Student: The target is a scavenger receptor cysteine-rich domain of human SCART1, at a site where strands meet a charged loop. The binder is a nanobody, numbered sequentially along its chain.

Target: LRVRGGEDRCSGRVELWHAGSWGTVCDDGWDLADAEVVCRQLGCGRAVAALGAAAFGPGSGPVWLDEVGCRGSEASLWGCPAERWGRGDRAHEEDAGVRCW

Starting binder: QVQLQESGGGSVQAGGSLTLSCAASGYTDSIARMGWFRQAPGKENEGVAAIYIRSGILTYADSVKGRFTISRDNAKDTVYLRMNSLKPEDTAIYYCASRAYYPETDIVYYYWGQGTQVTVSS

The two are predicted to dock like this:
Amino acid sequence: LRVRGGEDRCSGRVELWHAGSWGTVCDDGWDLADAEVVCRQLGCGRAVAALGAAAFGPGSGPVWLDEVGCRGSEASLWGCPAERWGRGDRAHEEDAGVRCW
Amino acid sequence: QVQLQESGGGSVQAGGSLTLSCAASGYTDSIARMGWFRQAPGKENEGVAAIYIRSGILTYADSVKGRFTISRDNAKDTVYLRMNSLKPEDTAIYYCASRAYYPETDIVYYYWGQGTQVTVSS
């Protein structure tokens, strides 16, 4: 997991490595609980914001996750309830991002 | 390594003002962001305000927006937290923190000051 397009390694569009390529996450259902999981995975403390609508610019490649519904305590984003890659034909205009503390 | 030194804490009545400062020293070129966290008795450590060094983008916790202002001295590795309209709920130990990025290892590190007590009495 990484972020891109933000101010540093703790702010940006969320990207996941899967099946040999980096892909993005759709912003449907994207909220602060999801951002908490991402920020913890990055080693970046607590979440400040969960951002959508490609606030950090559109990514490229597949949309790996959609409708992510983390409780906030999960060890990784892949451990959260979500629609996986089978819903990845969405445009990157809805790519999810985070900003961490 | 990065070392952080806070100053400016103290006691003040509700409605009052204080300004905290934080000076960074050491390998300060690695610092991407500086800011303030606080911990009140019985509560978790929470972010208060931060500034991204290159972009100047500011972040504030909702609980302090409109009352606190973070700023940075362009000529020094020093940030300030101006705290106005203080409330008893703002009573906490305030920690300066910096987030550094080390490209060789692709890792971020947080460096913390020792903390400075702010007490707001009603």

How do they meet?

Tutor: The binder's CDR loops and framework Phe37 contact a surface that includes the target's Glu7 to Cys10 loop, Val48 and Trp101. Both chains have an Arg99, so watch which is meant. All structures and outcomes here are predicted by computation, and none is measured experimentally.

Student: What happens with Val108 to Arg and Tyr110 to Asp in CDR3?

Tutor: Val108 rests against target Arg9 and Cys10, while Tyr110 touches target Cys44 and Trp101 and hydrogen-bonds to their backbones. The design ranks worse than the start. No reliable pose emerges, though an arginine beside target Arg9 could be repelled.

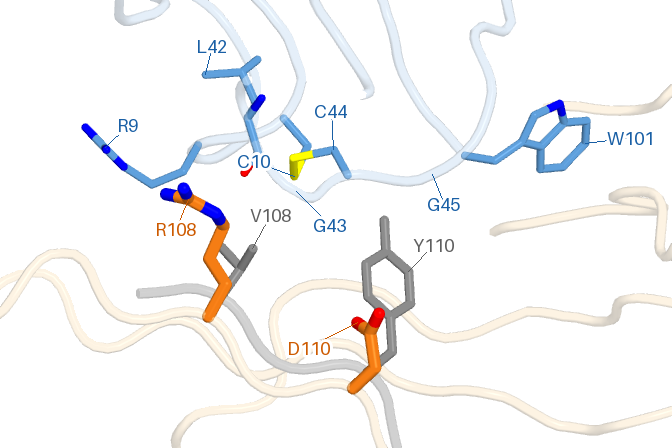
Val108 to Arg and Tyr110 to Asp overlaid on the earlier pose near target Arg9 and Trp101, with old side chains gray, new ones orange and target residues blue. Throughout, dashed lines are the polar contacts of just the one model drawn; the discussion ignores those that don't recur across predictions.

Student: And Ala50 to Trp in CDR2?

Tutor: Ala50 only grazes target Trp101. The predicted effect is negative, and the binder's placement is uncertain. The large indole may not fit among its present neighbors.

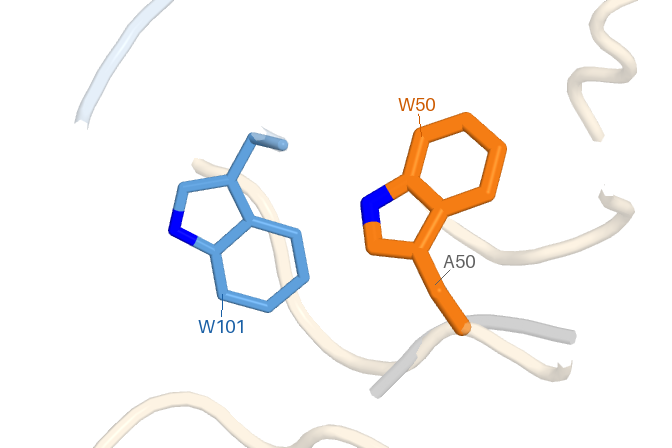
Ala50 to Trp beside target Trp101.

Student: What about Tyr52 to Arg, also in CDR2?

Tutor: Tyr52 lies against target Glu7. This scores below the start, without a dependable pose. Arginine could in principle pair with glutamate, but the ring's packing may matter more.

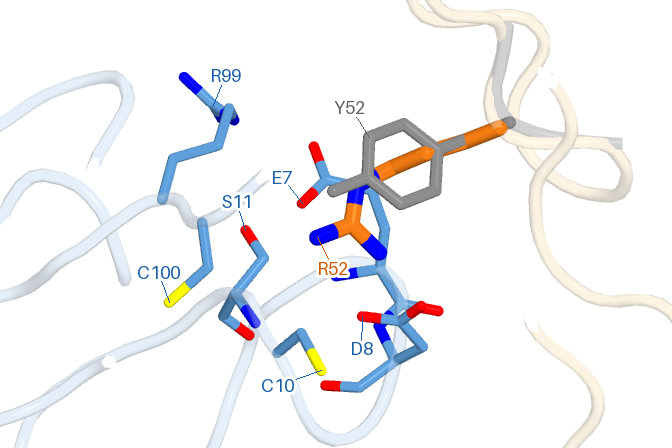
Tyr52 to Arg on the earlier pose, near target Glu7 and Arg99.

Student: Suppose the only substitution is Tyr110 to Arg?

Tutor: That removes the ring and hydroxyl facing target Cys44 and Trp101, and it ranks worse. The geometry is unresolved, but a flexible cation may be a poor replacement for a flat ring.

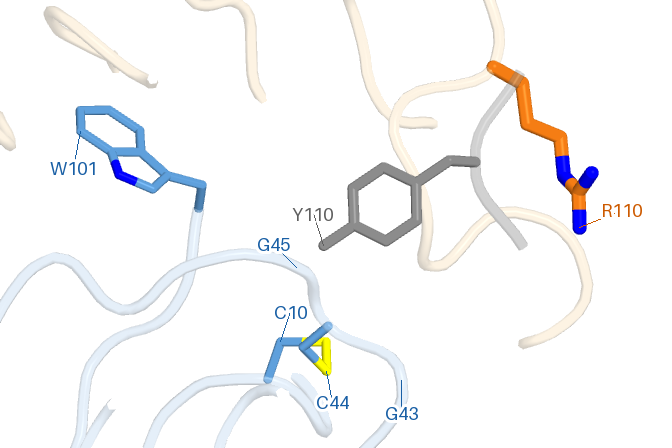
Tyr110 to Arg near target Cys44 and Trp101.

Student: How about Arg33 to Pro, Ser55 to Tyr and Tyr110 to Phe?

Tutor: Arg33 in CDR1 touches target Trp101, Ser55 in CDR2 skims target Glu7, and Tyr110 makes those backbone bonds. The design scores below the start, with no trustworthy pose. Proline may distort CDR1, and phenylalanine lacks the hydroxyl, but the effects cannot be separated.

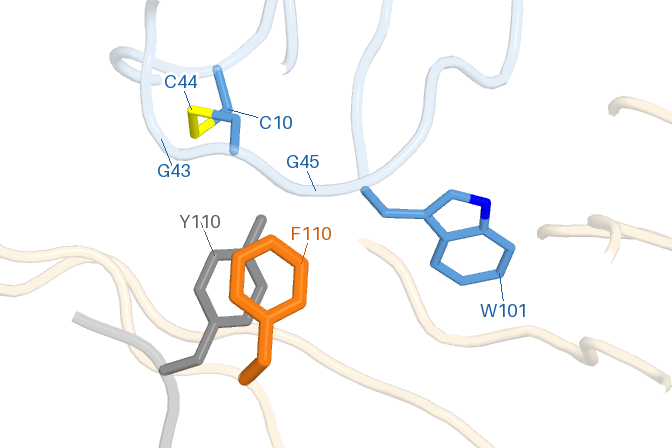
Tyr110 to Phe near target Cys44 and Trp101.

Student: What do Ser30 to Asn, Arg33 to Val and Tyr52 to Phe give?

Tutor: Ser30 in CDR1 has no lasting contact, Arg33 meets target Trp101, and Tyr52 meets target Glu7. This ranks better and becomes the best design so far.

Asn30 still lacks a steady partner, Val33 keeps target Trp101, and Phe52 reaches target Val48 and Arg99 as well as Glu7. Binder Arg99 gains packing on target Trp101 and a hydrogen bond to the Cys100 backbone, although some packing elsewhere disappears. Smaller, less polar side chains may let the strands settle closer, but no single substitution can take the credit.

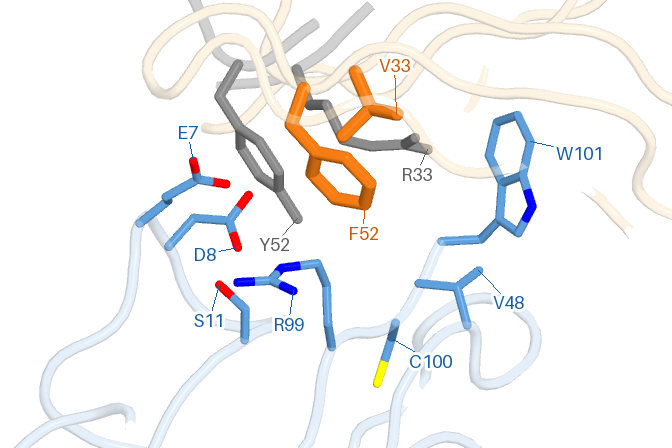
Arg33 to Val and Tyr52 to Phe near target Glu7, Val48, Arg99 and Trp101.

Student: From there, what about Ala32 to Tyr in CDR1 and Arg99 to Phe in CDR3?

Tutor: Ala32 hardly reaches target Asp8. Binder Arg99 forms a salt bridge with that aspartate, touches target Cys10 and Trp101, and bonds to the target backbone at Cys100 and Trp101. The predicted effect is strongly negative, leaving no reliable pose. Losing the charge pair is a plausible cause, and tyrosine may add crowding.

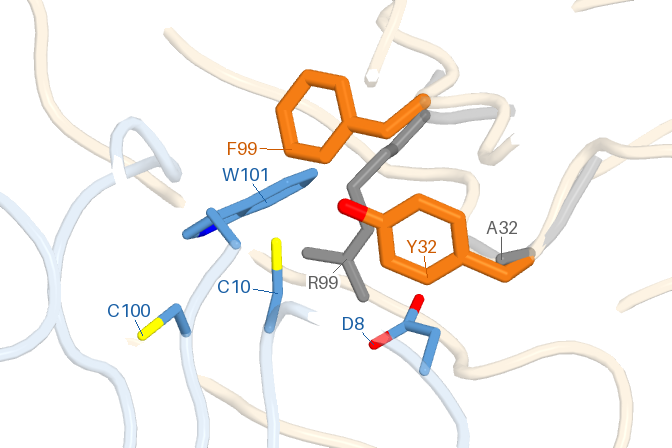
Ala32 to Tyr and Arg99 to Phe on the earlier pose, near target Asp8 and Trp101.

Student: And binder Arg99 to Val alone?

Tutor: The same salt bridge and backbone bonds are involved. The design ranks far worse and cannot be placed confidently. Valine has neither the charge nor the reach, which suggests arginine anchors this interface.

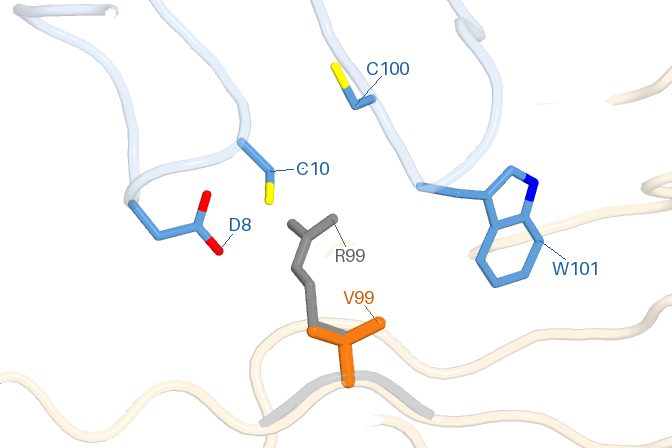
Arg99 to Val on the earlier pose, near target Asp8 and Cys100.

Student: What of Gly35 to Asp, Phe52 to Trp and Tyr110 to Leu?

Tutor: Gly35 in CDR1 brushes target Trp101, and Phe52 spans target Glu7, Val48 and Arg99. Tyr110 touches target Cys44 and Trp101, bonding to the Gly45 and Trp101 backbones. This scores far below the best design so far. With no firm pose, a buried charge or an oversized ring is only a guess.

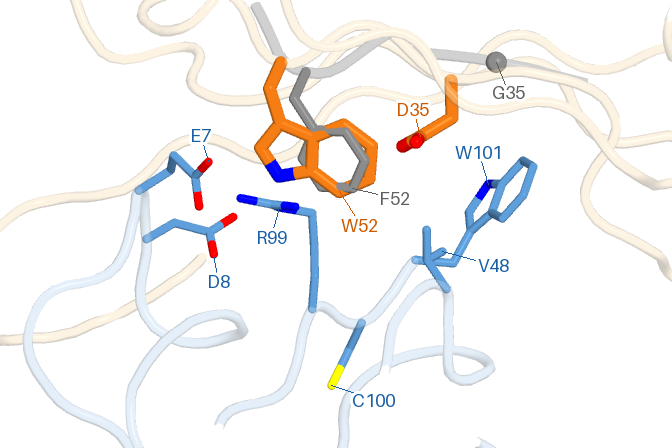
Gly35 to Asp and Phe52 to Trp near target Glu7, Val48 and Trp101.

Student: How do Ala32 to Ser and Ile57 to Tyr fare?

Tutor: Ala32 grazes target Asp8, and Ile57 in CDR2 leans on target Arg99. The predicted effect is positive, so both carry forward.

Ser32 hydrogen-bonds to target Asp8, while Tyr57 covers target Ala49 and Arg99. Binder Ser55 gains a bond to target Arg99, and binder Ala97 meets target Trp101, though binder Arg99 and Tyr110 each lose a bond to the target backbone. A small hydroxyl probably suits the acidic loop, and a broad ring the strand surface.

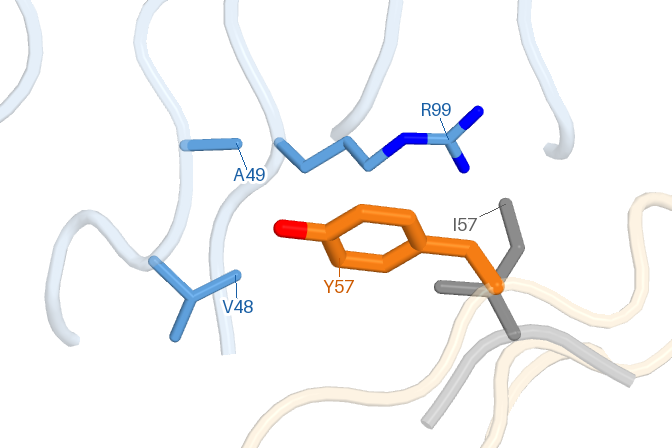
Ile57 to Tyr near target Val48, Ala49 and Arg99.

Student: What does Ala50 to Trp do in this background?

Tutor: Ala50 now sits against target Trp101. The design ranks better and becomes the best design so far. Trp50 contacts both target Val48 and Trp101, Tyr57 extends to target Leu51, and binder Asp106 forms a salt bridge with target Arg9.

The same substitution ranks worse in the starting binder, so context matters. Perhaps replacing bulky Arg33 makes room for the indole, although that is not isolated.

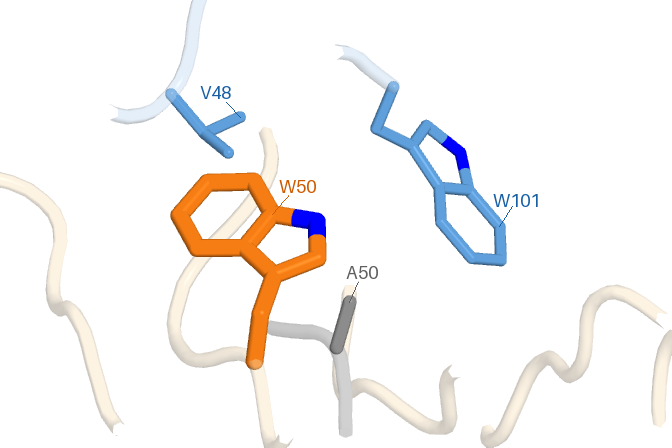
Ala50 to Trp beside target Val48 and Trp101.

Student: Then Ser32 to Asp, Tyr57 to Phe and Asp106 to Asn?

Tutor: Ser32 bonds to target Asp8, Tyr57 covers target Ala49, Leu51 and Arg99, and Asp106 in CDR3 pairs with target Arg9. The result ranks far worse. Asp32 puts a negative charge close to target Asp8, Phe57 retains only target Arg99, and Asn106 trades the salt bridge for a backbone hydrogen bond. Repulsion and reduced packing may both contribute.

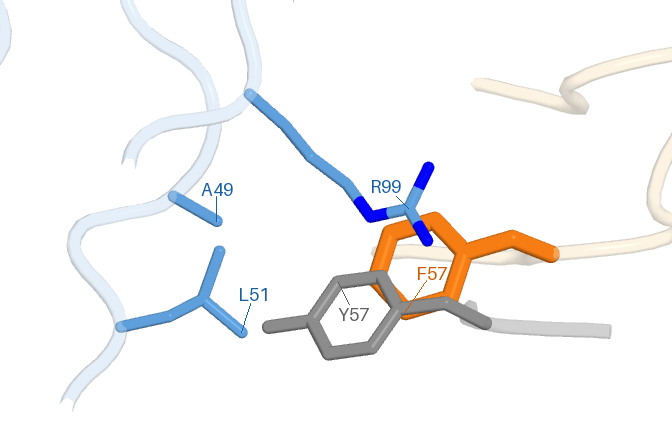
Tyr57 to Phe near target Ala49, Leu51 and Arg99.

Student: What about binder Arg99 to Tyr?

Tutor: Here the arginine pairs with target Asp8, touches target Cys10 and Trp101, and bonds to the Cys100 backbone. Tyrosine scores far below it and yields no dependable pose. Like phenylalanine and valine, it lacks the positive charge this spot appears to need.

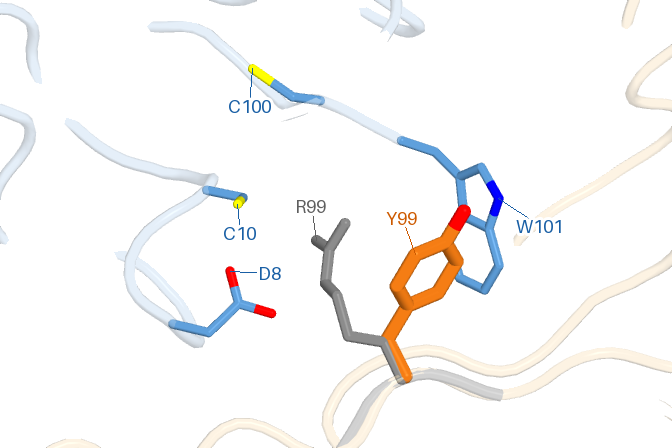
Arg99 to Tyr on the earlier pose, near target Asp8 and Trp101.

Student: And Val33 to Glu, with Ser98 to Gly and Tyr101 to Phe in CDR3?

Tutor: Val33 contacts target Trp101, which Ser98 only skims, and binder Tyr101 lies along target Asp8 and Arg9. The predicted effect is large and negative. No reliable contacts explain it, though charge beside the indole or a looser CDR3 might.

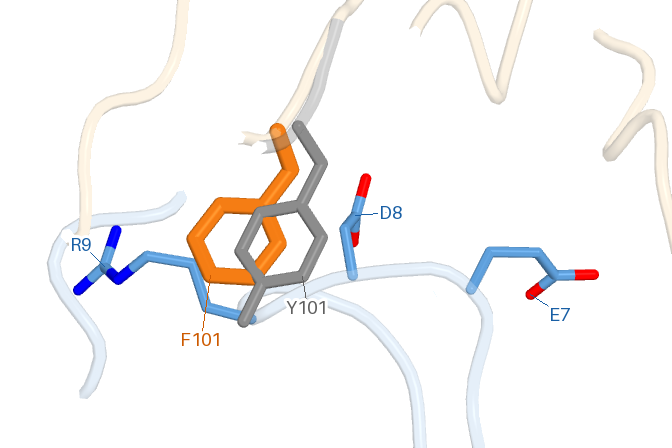
Tyr101 to Phe on the earlier pose, near target Asp8 and Arg9.

Student: Suppose we combine Ser32 to Val, Trp50 to Ala and Tyr57 to Ile?

Tutor: Ser32 bonds to target Asp8, while the two rings cover target Val48, Ala49, Leu51, Arg99 and Trp101. This ranks worse. Val32 and Ile57 scarcely reach the target, and Ala50 keeps only target Trp101. Regained backbone bonds elsewhere apparently do not offset the losses.

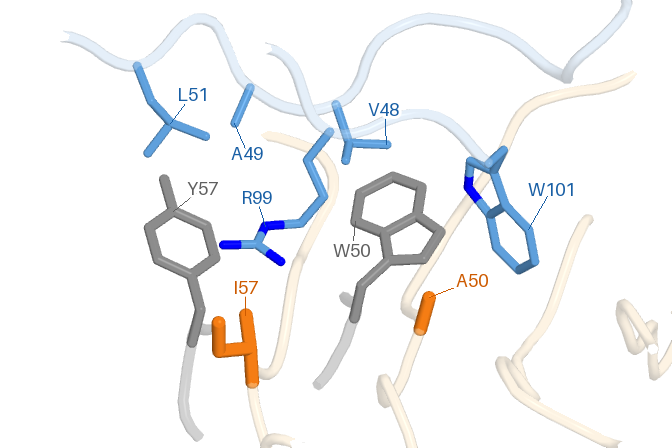
Trp50 to Ala and Tyr57 to Ile near target Val48, Arg99 and Trp101.

Student: How about Val33 to Lys with Tyr57 to Ile?

Tutor: Val33 adjoins target Trp101, and Tyr57 lies over target Ala49, Leu51 and Arg99. The pair scores far below the best design so far, with its placement uncertain. Lysine may crowd binder Trp50, while isoleucine offers less surface.

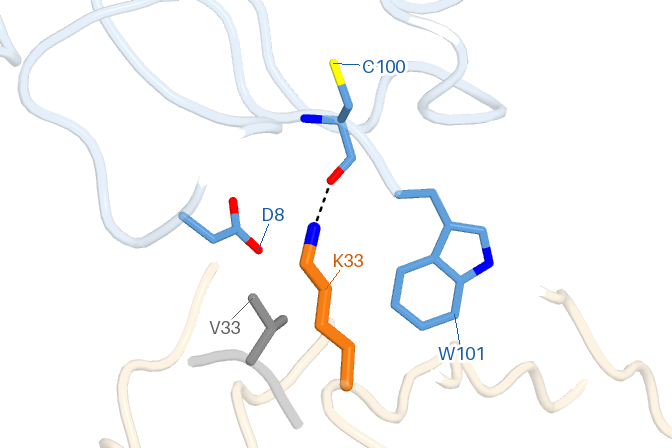
Val33 to Lys near target Asp8 and Trp101.

Student: What does Ser32 to Asp do by itself?

Tutor: Serine touches target Glu7 and Asp8, hydrogen-bonding to the latter. The predicted effect is strongly negative. Asp32 holds no steady contact, Phe52 loses target Glu7, and Ser55 loses bonds to target Glu7 and Arg99. The acidic loop probably repels the new carboxylate, disturbing CDR2 too.

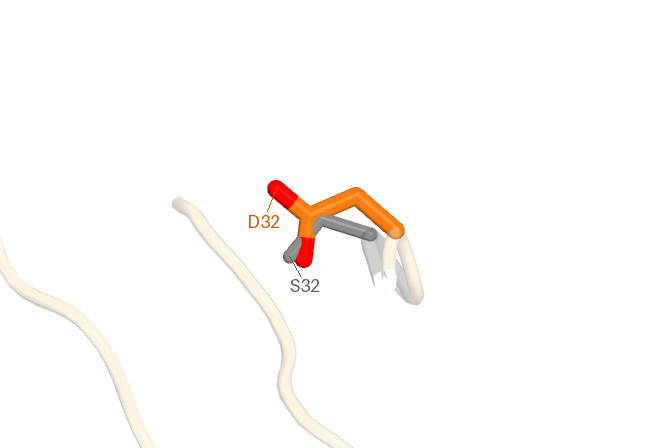
Ser32 to Asp, with the old binder overlaid on the new pose and no target residue close enough to draw.

Student: And Phe52 to Gly?

Tutor: The ring bridges target Glu7, Val48 and Arg99. Without it, the design ranks far worse. Gly52 merely brushes target Glu7, Ser55 loses its bond to target Arg99, and Tyr57 leaves target Ala49. The ring seems to support its neighbors as well as fill space.

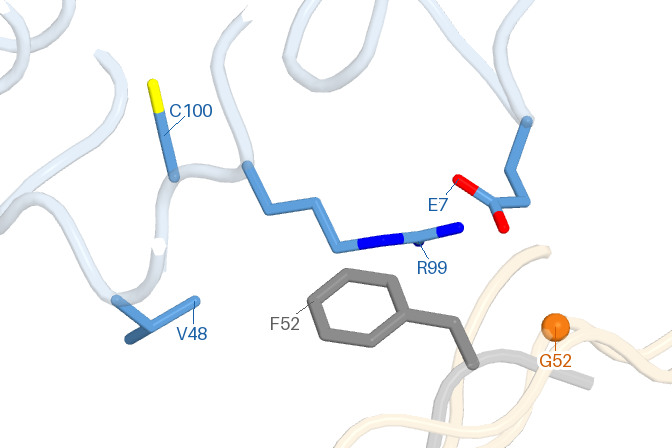
Phe52 to Gly near target Glu7, Val48 and Arg99.

Student: What about Val33 to Tyr, Ala97 to Ile and Val108 to Tyr?

Tutor: Val33 and CDR3's Ala97 both touch target Trp101, while Val108 meets target Asp8 and Arg9. This scores far below the best design so far and has no convincing pose. All three side chains grow, so crowding is plausible.

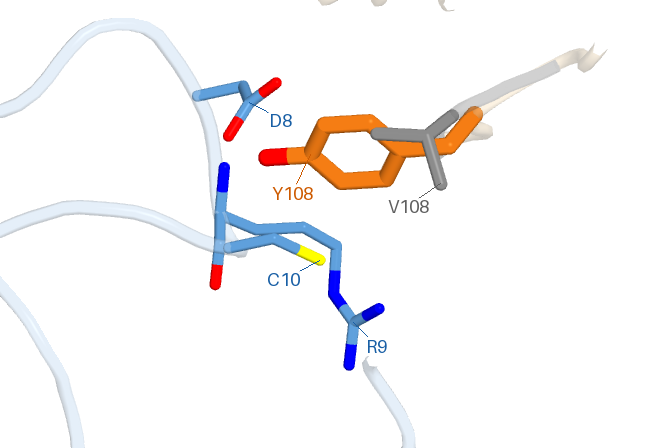
Val108 to Tyr on the earlier pose, near target Asp8, Arg9 and Cys10.

Student: Which design is best overall?

Tutor: The one combining Ser30 to Asn, Ala32 to Ser, Arg33 to Val, Ala50 to Trp, Tyr52 to Phe and Ile57 to Tyr. It ranks far better than the start, and its interface is predicted with moderate confidence.

Final binder: QVQLQESGGGSVQAGGSLTLSCAASGYTDNISVMGWFRQAPGKENEGVAWIFIRSGYLTYADSVKGRFTISRDNAKDTVYLRMNSLKPEDTAIYYCASRAYYPETDIVYYYWGQGTQVTVSS

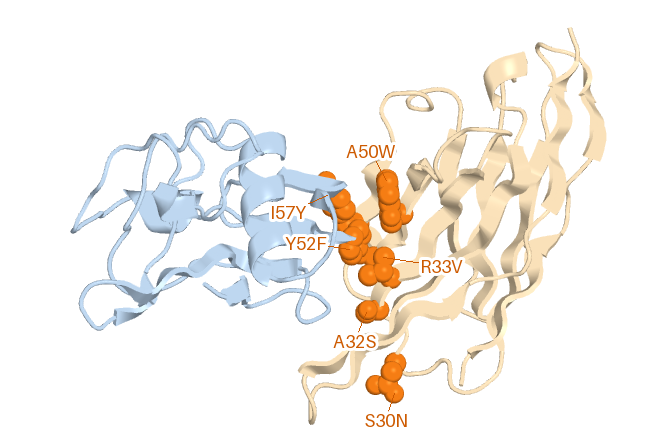
The final complex, with the target pale blue, the binder pale orange and side chains that differ from the start as orange spheres.

Student: So what does this target want from a binder?

Tutor: At the target's loop, the predictions favor complementary polar groups: binder Arg99 and a small hydrogen-bonding Ser32 for target Asp8, and perhaps acidic Asp106 for target Arg9. Across the strands, they favor aromatic rings at binder positions 50, 52 and 57, though Trp50 depends on its surroundings. Around target Trp101, they favor the binder's compact Val33 and Ala97 alongside Tyr110.

They argue most clearly against replacing binder Arg99, putting an acid at position 32, or removing the ring at 52. Charge at 110 also fares poorly, as does charge or bulk at 33, although the evidence at 33 comes only from combined substitutions.